# Designing a minibinder for a Rhizobium DUF7674 family protein

Target, a DUF7674 family protein from Rhizobium: MFEPLLEADPSFREKWERFQNEYRSEDELPLYLALSDFARHLIENLETGNTLRFDGIFDVVERWHVDGDPYVQEAATIGLLEDLQNTNLHREKTCPEDFLPWLRPATRVWWARVHEFWGSDTKPIGAL

Starting binder: HKLSEAEKEREKRMREIAEELVKLAEKVEAAESEEELQEALDELAEYMKEAGEEEGTDMDLIERLIRDIKLNPENVGEHVRMAMVAIALYN

Predicted complex (target, then binder):
Amino acid sequence: MFEPLLEADPSFREKWERFQNEYRSEDELPLYLALSDFARHLIENLETGNTLRFDGIFDVVERWHVDGDPYVQEAATIGLLEDLQNTNLHREKTCPEDFLPWLRPATRVWWARVHEFWGSDTKPIGAL
Amino acid sequence: HKLSEAEKEREKRMREIAEELVKLAEKVEAAESEEELQEALDELAEYMKEAGEEEGTDMDLIERLIRDIKLNPENVGEHVRMAMVAIALYN
Repeated sequence: MFEPLLEADPSFREKWERFQNEYRSEDELPLYLALSDFARHLIENLETGNTLRFDGIFDVVERWHVDGDPYVQEAATIGLLEDLQNTNLHREKTCPEDFLPWLRPATRVWWARVHEFWGSDTKPIGAL
Repeated sequence: HKLSEAEKEREKRMREIAEELVKLAEKVEAAESEEELQEALDELAEYMKEAGEEEGTDMDLIERLIRDIKLNPENVGEHVRMAMVAIALYN
């Protein structure tokens, strides 16, 4: 799952190695913590205009949605796309919609489903 | 798009789940001791399991979110949002 992502975005490799070392005692790496770290990395790159790798990154994310098993597909949507839509992770310079130009077809479908949840009458209360 | 009565009831239930998850995440954030933190995490975990089972969610996903919350509670807000979406989309 992560090796293709690191090939598409070598700039995340140092953070990835620190993450693996921090959780090296775990039987299974904490996937949703890792995806949150990657989401923050993408938002930081978006903010600074460092988007050269985004085409390759979102090609990998598209493969997660199209070719992944249920474990991978859920991780792509719930772990990554949800965090990219979390306005609490964006500062003044970016918003979730800034990612739209890079979303591939299957990724865009799942992005829309997450967005629809937040825009429905079920909106959560409070500042998360 | 017009919602059916079944869809309206589901959205109401999802809002109730989301509100309770927010309250429980706030207890985790407000904990001042290790004992308070563990109690808040256990309460949150129990509710996530109950809500996920009731809504027919992929419980492997719910259990992974719970584990990751407990490993780094500083991210509880982010992962409670993930739980809300998981319960809505993966049933």

Every structure and binding outcome here comes from computation, and nothing has been measured.

## The binder's first and third helices

Problem: Is the Arg15Tyr, Ala25Val, Leu65Val mutant predicted to bind more strongly than the starting binder?

Solution: No, it appears comparable, so the starting binder remains the running best. In helix 1, Tyr15 gives up arginine's hydrogen bond to the backbone of target Asp121 but reaches target Pro124, and Val25 meets target Leu128, which alanine only grazed. In helix 3, Val65 rests on target Tyr32 as leucine did. The small gains and losses may cancel.

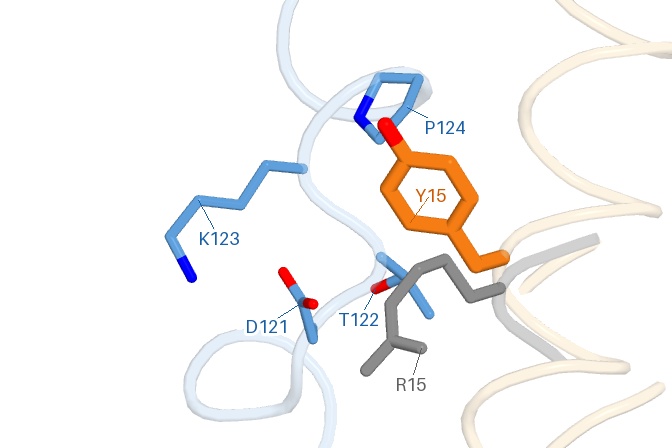
Arg15Tyr beside target Asp121, Thr122, Lys123 and Pro124, with the old side chain gray, the new one orange and target residues blue. These views use one predicted model apiece and draw its polar contacts as dashes; the text counts only contacts that most of the models share.

Problem: Are Leu65Ile, Arg67Trp and Leu71Tyr likely to strengthen binding?

Solution: No, they probably weaken it greatly. The mutant has no reliable modelled pose, so only the old contacts can guide us. Arg67 forms a salt bridge with target Glu26 and a hydrogen bond to the backbone of target Glu28, while Leu71 lies against target Glu26 and Pro30. Tryptophan cannot supply the positive charge, and two large rings may crowd this acidic loop.

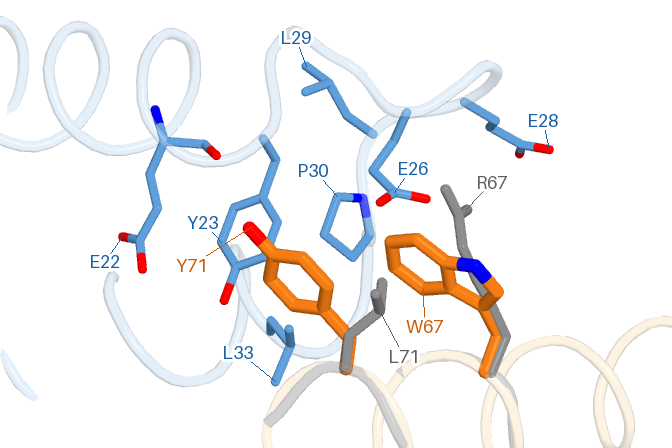
Arg67Trp and Leu71Tyr, overlaid on the earlier pose, near target Glu26, Glu28 and Pro30.

Problem: Is the Arg15Met, Ala18Met mutant a predicted improvement over the running best?

Solution: Yes, and it becomes the running best. Ala18 touched only target Pro124, whereas Met18 also reaches target Phe117, Trp118 and Lys123. Met15 exchanges the hydrogen bond to target Asp121 for packing along target Thr122, Lys123 and Pro124. Covering the aromatic patch with a flexible, nonpolar side chain is a plausible source of the gain, though this mutant cannot separate the two mutations.

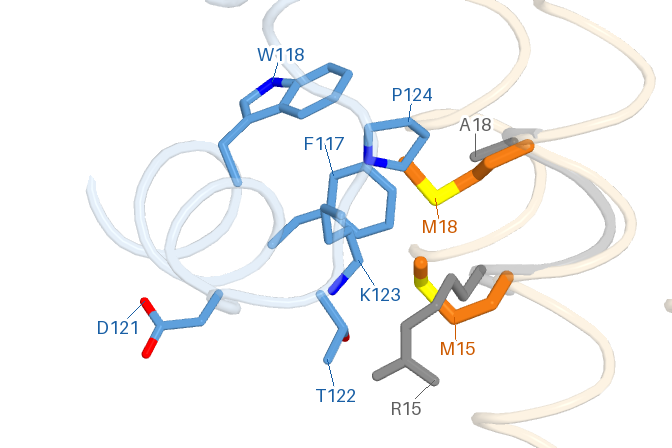
Ala18Met and Arg15Met beside target Phe117, Trp118 and Asp121 through Pro124.

## Around target Tyr32 and Arg40

Problem: In which direction do Met15Arg, Asp68Glu and Met82Lys push predicted binding?

Solution: Nowhere; it stays put, and the running best is unchanged. Arg15 recovers its hydrogen bond to target Asp121. Glu68, like aspartate, accepts hydrogen bonds from the backbone of target Leu31 and Tyr32, and adds target Leu33. In helix 4, Lys82 keeps methionine's contacts with target Tyr32, Ile78 and Gly79 while forming salt bridges with target Glu82 and Asp83. The new charge pairs may merely repay the cost of drawing lysine out of water.

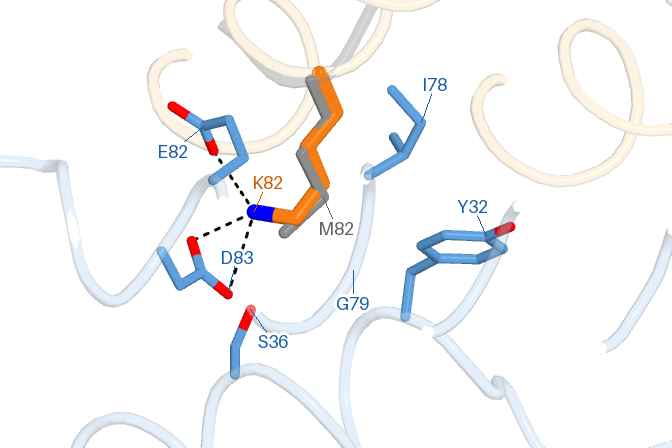
Met82Lys among target Tyr32, Ile78, Gly79, Glu82 and Asp83.

Problem: What are Met15Glu, Leu61Met and Asp68Met predicted to do to binding?

Solution: They weaken it sharply. Met68 still touches target Tyr32 and Leu33, but the backbone hydrogen bonds are gone. Those backbone groups begin a target helix, where a carboxylate makes a natural cap, so this loss is a likely contributor. Glu15 also loses steady contact with the target, and Met61 shifts from target Tyr32 toward target Ile78.

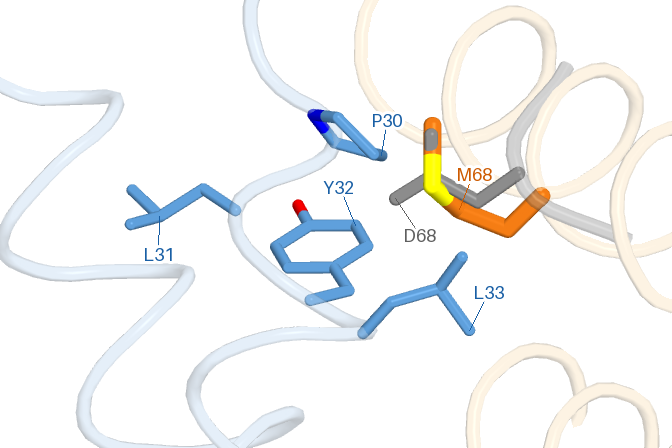
Asp68Met beside target Pro30, Leu31, Tyr32 and Leu33.

Problem: Is the Leu71Ile, Glu78Met, Tyr90Trp mutant predicted to be worse at binding than the running best?

Solution: Yes, worse. Ile71 adds contacts with target Tyr23 and Leu33. Trp90, in the binder's tail, spreads to target Gln73 and hydrogen-bonds to target Glu74 instead of target Thr77. Met78, however, can only lean on target Arg40, where glutamate made a salt bridge. The extra packing may not make up for that lost charge pair.

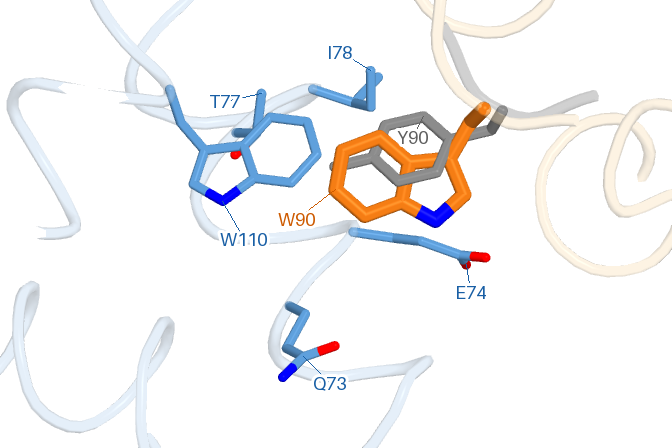
Tyr90Trp beside target Gln73, Glu74, Thr77, Ile78 and Trp110.

Problem: Is the Arg67Glu, Asn75Phe, Glu78Lys mutant predicted to bind the target more strongly?

Solution: No, it appears to bind much more weakly. Both charge reversals replace a salt bridge with like charges: Glu67 sits near target Glu28, and Lys78 near target Arg40. Phe75 settles on target Leu33 but cannot make asparagine's hydrogen bond to target Arg40. Repulsion at both sites is a reasonable explanation.

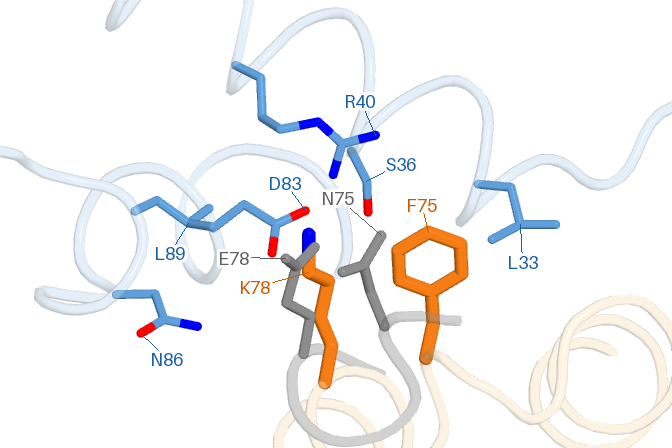
Glu78Lys and Asn75Phe near target Leu33, Ser36, Arg40 and Asp83.

Problem: Are Asp58Ser, Leu71Lys and Leu89Asp likely to strengthen binding?

Solution: No, they probably weaken it severely, and the mutant cannot be placed on the target with confidence. In the running best, binder Asp58 lies against target Glu74, Leu71 against target Glu26 and Pro30, and Leu89 against target Arg113. Each new charge has an opposite charge nearby, but the leucines may matter more for their nonpolar surfaces.

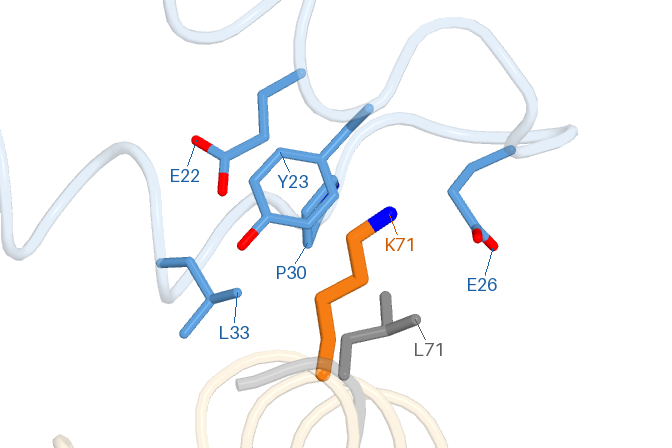
Leu71Lys, overlaid on the earlier pose, near target Tyr23, Glu26, Pro30 and Leu33.

## The binder's tail and the charged contacts

Problem: Is the Met15Arg, Tyr90Phe mutant a predicted improvement over the running best?

Solution: No, it's on par and is not carried forward. Phe90 loses the hydrogen bond to target Thr77 yet still covers target Glu74, Ile78 and Trp110, suggesting that tyrosine's hydroxyl is dispensable. Arg15 only brushes target Asp121. Arginine has again returned without an overall cost, which points to Met18 as the likelier source of the earlier gain.

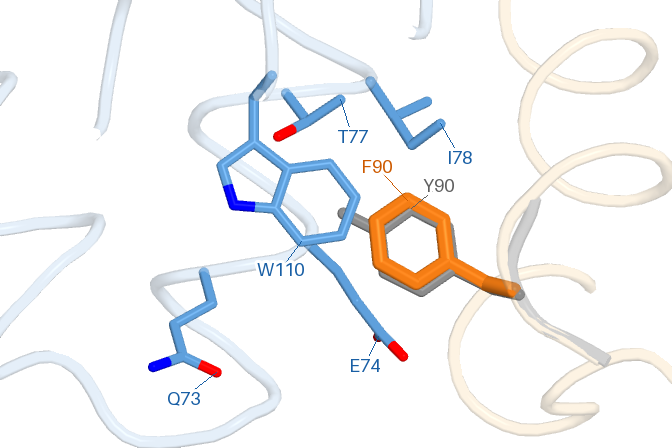
Tyr90Phe beside target Glu74, Thr77, Ile78 and Trp110.

Problem: In which direction do Arg64Ile, Glu78Thr and Arg81Gln push predicted binding?

Solution: Steeply downward. Each mutation removes a salt bridge: binder Arg64 with target Glu74, binder Glu78 with target Arg40, and binder Arg81 with target Glu82. Ile64 still touches target Tyr32 and Tyr71, and Gln81 hydrogen-bonds to target Asn86, but the short Thr78 hardly reaches anything. The remaining contacts seem a poor substitute for the charge pairs.

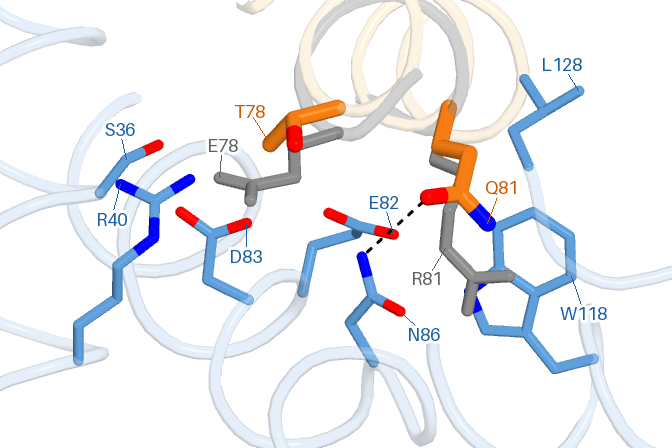
Arg81Gln and Glu78Thr near target Arg40, Glu82, Asn86, Trp118 and Leu128.

Problem: What are Arg64Trp, Leu65Met and Leu71Ala predicted to do to binding?

Solution: They weaken it greatly. Trp64 keeps target Tyr32 but leaves target Tyr71 and Glu74 for target Tyr23, Glu26 and Pro30. Met65 stays on target Tyr32, while Ala71 is too short for lasting contact. Binder Arg67 also loses its hold on target Glu28, so the changes may unsettle this whole face of helix 3.

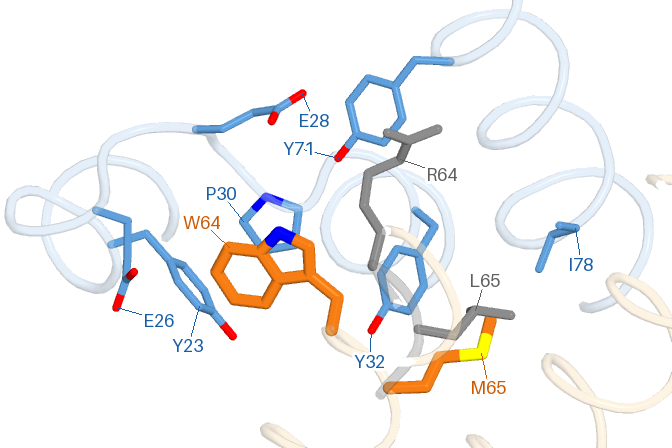
Arg64Trp and Leu65Met near target Tyr23, Glu26, Pro30, Tyr32 and Tyr71.

Problem: Is the Asp58Arg, Arg64Gln, Glu78Arg mutant predicted to be worse at binding than the running best?

Solution: Yes, worse. Arg58 turns a like-charge contact with target Glu74 into a salt bridge, but Gln64 loses that same partner along with target Tyr71. Arg78 pairs with target Asp83 in place of target Arg40, and binder Asn75 loses its hydrogen bond to that arginine. Apparently, new salt bridges are not interchangeable with the old ones.

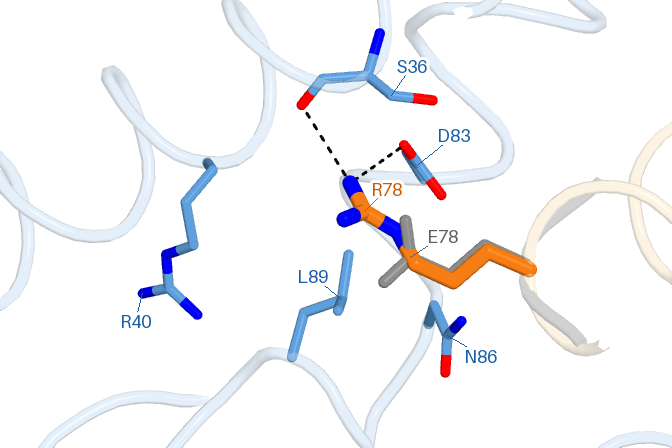
Glu78Arg near target Ser36, Arg40, Asp83 and Leu89.

## Along target Tyr32 and Ile78

Problem: Is the Met15Arg, His79Phe, Tyr90Ile mutant predicted to bind the target more strongly?

Solution: Yes, it appears to, and it becomes the running best. Phe79 gives up histidine's hydrogen bond to target Ser36 and packs against target Tyr32, Leu33 and Ser36. Ile90 retains target Glu74 and Ile78 but releases target Thr77 and Trp110, and Arg15 again hydrogen-bonds to target Asp121. A nonpolar ring plausibly suits the tyrosine and leucine better than histidine does, although no mutant tests His79Phe alone.

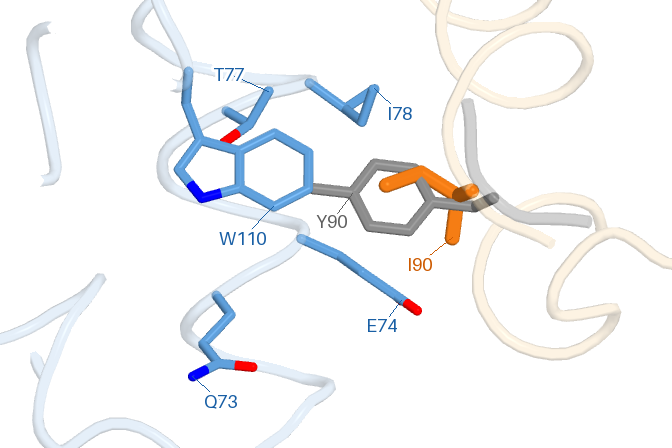
Tyr90Ile near target Glu74, Thr77, Ile78 and Trp110.

Problem: Are Arg15Leu, Leu65Phe and Ile90Thr likely to strengthen binding?

Solution: No, they probably weaken it a great deal. Leu15 loses the hydrogen bond to target Asp121 and only skims target Lys123 and Ile125. The smaller, more polar Thr90 slips off target Glu74 and Ile78. Phe65 adds target Ile78 to its contact with target Tyr32, though its bulk may strain the fit. Since position 15 has done without that hydrogen bond before, positions 65 and 90 are the likelier causes.

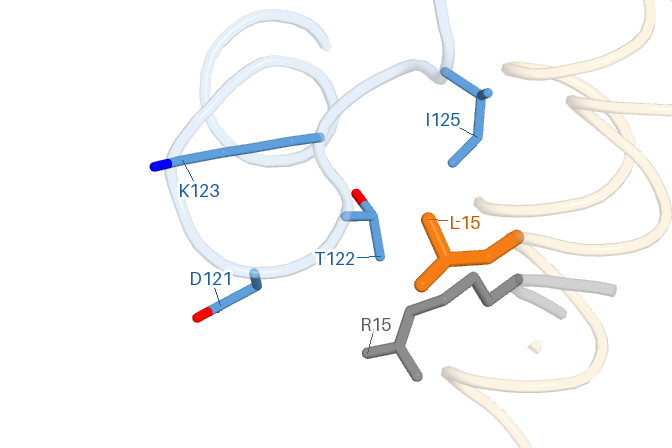
Arg15Leu near target Asp121, Thr122, Lys123 and Ile125.

Problem: Is the Arg64Glu, Leu71Ile mutant a predicted improvement over the running best?

Solution: No, it's a large step backward, with no dependable pose to inspect. Arg64 lies on target Tyr32 and Tyr71, and glutamate there would bring negative charge toward target Glu74. Leu71 touches target Glu26, Pro30 and Leu33. Isoleucine kept such contacts in an earlier, also weaker, mutant, so the charge reversal is the stronger suspect.

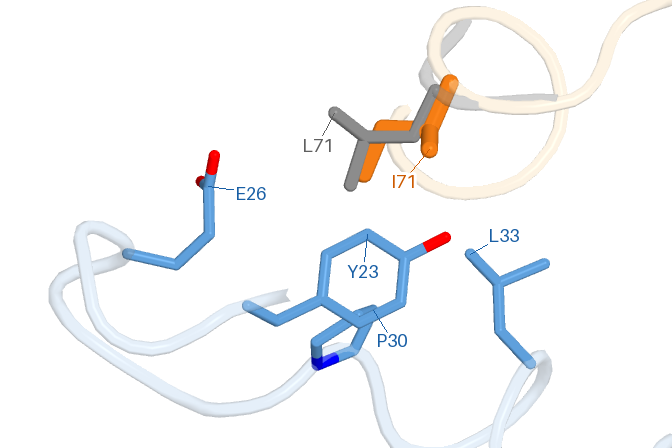
Leu71Ile, overlaid on the earlier pose, near target Tyr23, Glu26, Pro30 and Leu33.

Problem: In which direction do Asp58Asn, Arg64Tyr and Val85Phe push predicted binding?

Solution: Far downward. Asn58 replaces a like-charge contact with a hydrogen bond to target Glu74, and Tyr64 keeps target Tyr32 and Tyr71 without the positive charge. Val85 nestles among target Ile78, Glu82, Val114, Phe117 and Trp118; Phe85 gains target Arg113 but loses target Glu82 and Trp118. The ring may be too large for this pocket, though the contacts do not fully explain so large a drop.

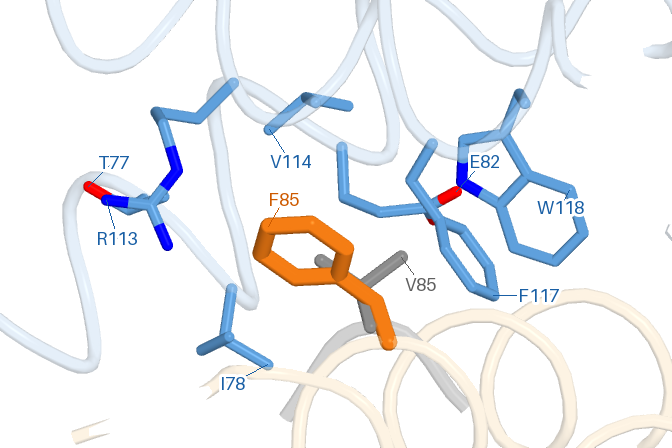
Val85Phe among target Ile78, Glu82, Arg113, Val114, Phe117 and Trp118.

## What this target wants

The best design overall carries Ala18Met, His79Phe and Tyr90Ile, with position 15 back at arginine. It has a confidently modelled interface and is predicted to bind far better than the starting binder.

Final binder: HKLSEAEKEREKRMREIMEELVKLAEKVEAAESEEELQEALDELAEYMKEAGEEEGTDMDLIERLIRDIKLNPENVGEFVRMAMVAIALIN

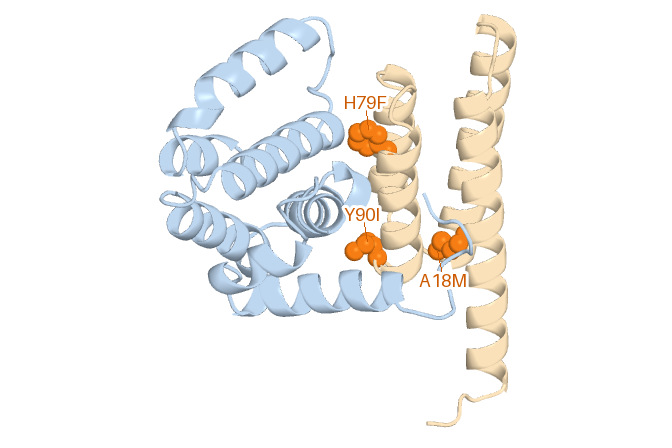
The final complex, with the target pale blue, the binder pale orange and side chains that differ from the start shown as orange spheres.

Because every mutant combines mutations, preferences at single positions are inferences. The predictions favor nonpolar side chains of suitable size: Met18 on target Phe117 and Pro124, Phe79 on target Tyr32 and Leu33, Leu71 on target Pro30, and a compact Val85 between target Ile78 and Trp118. Leu61 and Leu65 also cover target Tyr32, Leu89 meets target Arg113 and Val114, and position 90 does well with isoleucine against target Ile78.

They also favor keeping the binder's charged anchors: Arg64 over target Tyr32 and Tyr71, Arg67 with target Glu26, Glu78 with target Arg40, and Arg81 with target Glu82. Position 68 suits either aspartate or glutamate, capping the target helix at Tyr32. There is some latitude at position 15, and position 82 appears to accept lysine.

The predictions argue against reversing or removing those anchoring charges, putting large rings at positions 64, 67, 71 or 85, and trading nonpolar contacts at positions 71, 89 and 90 for small or polar side chains.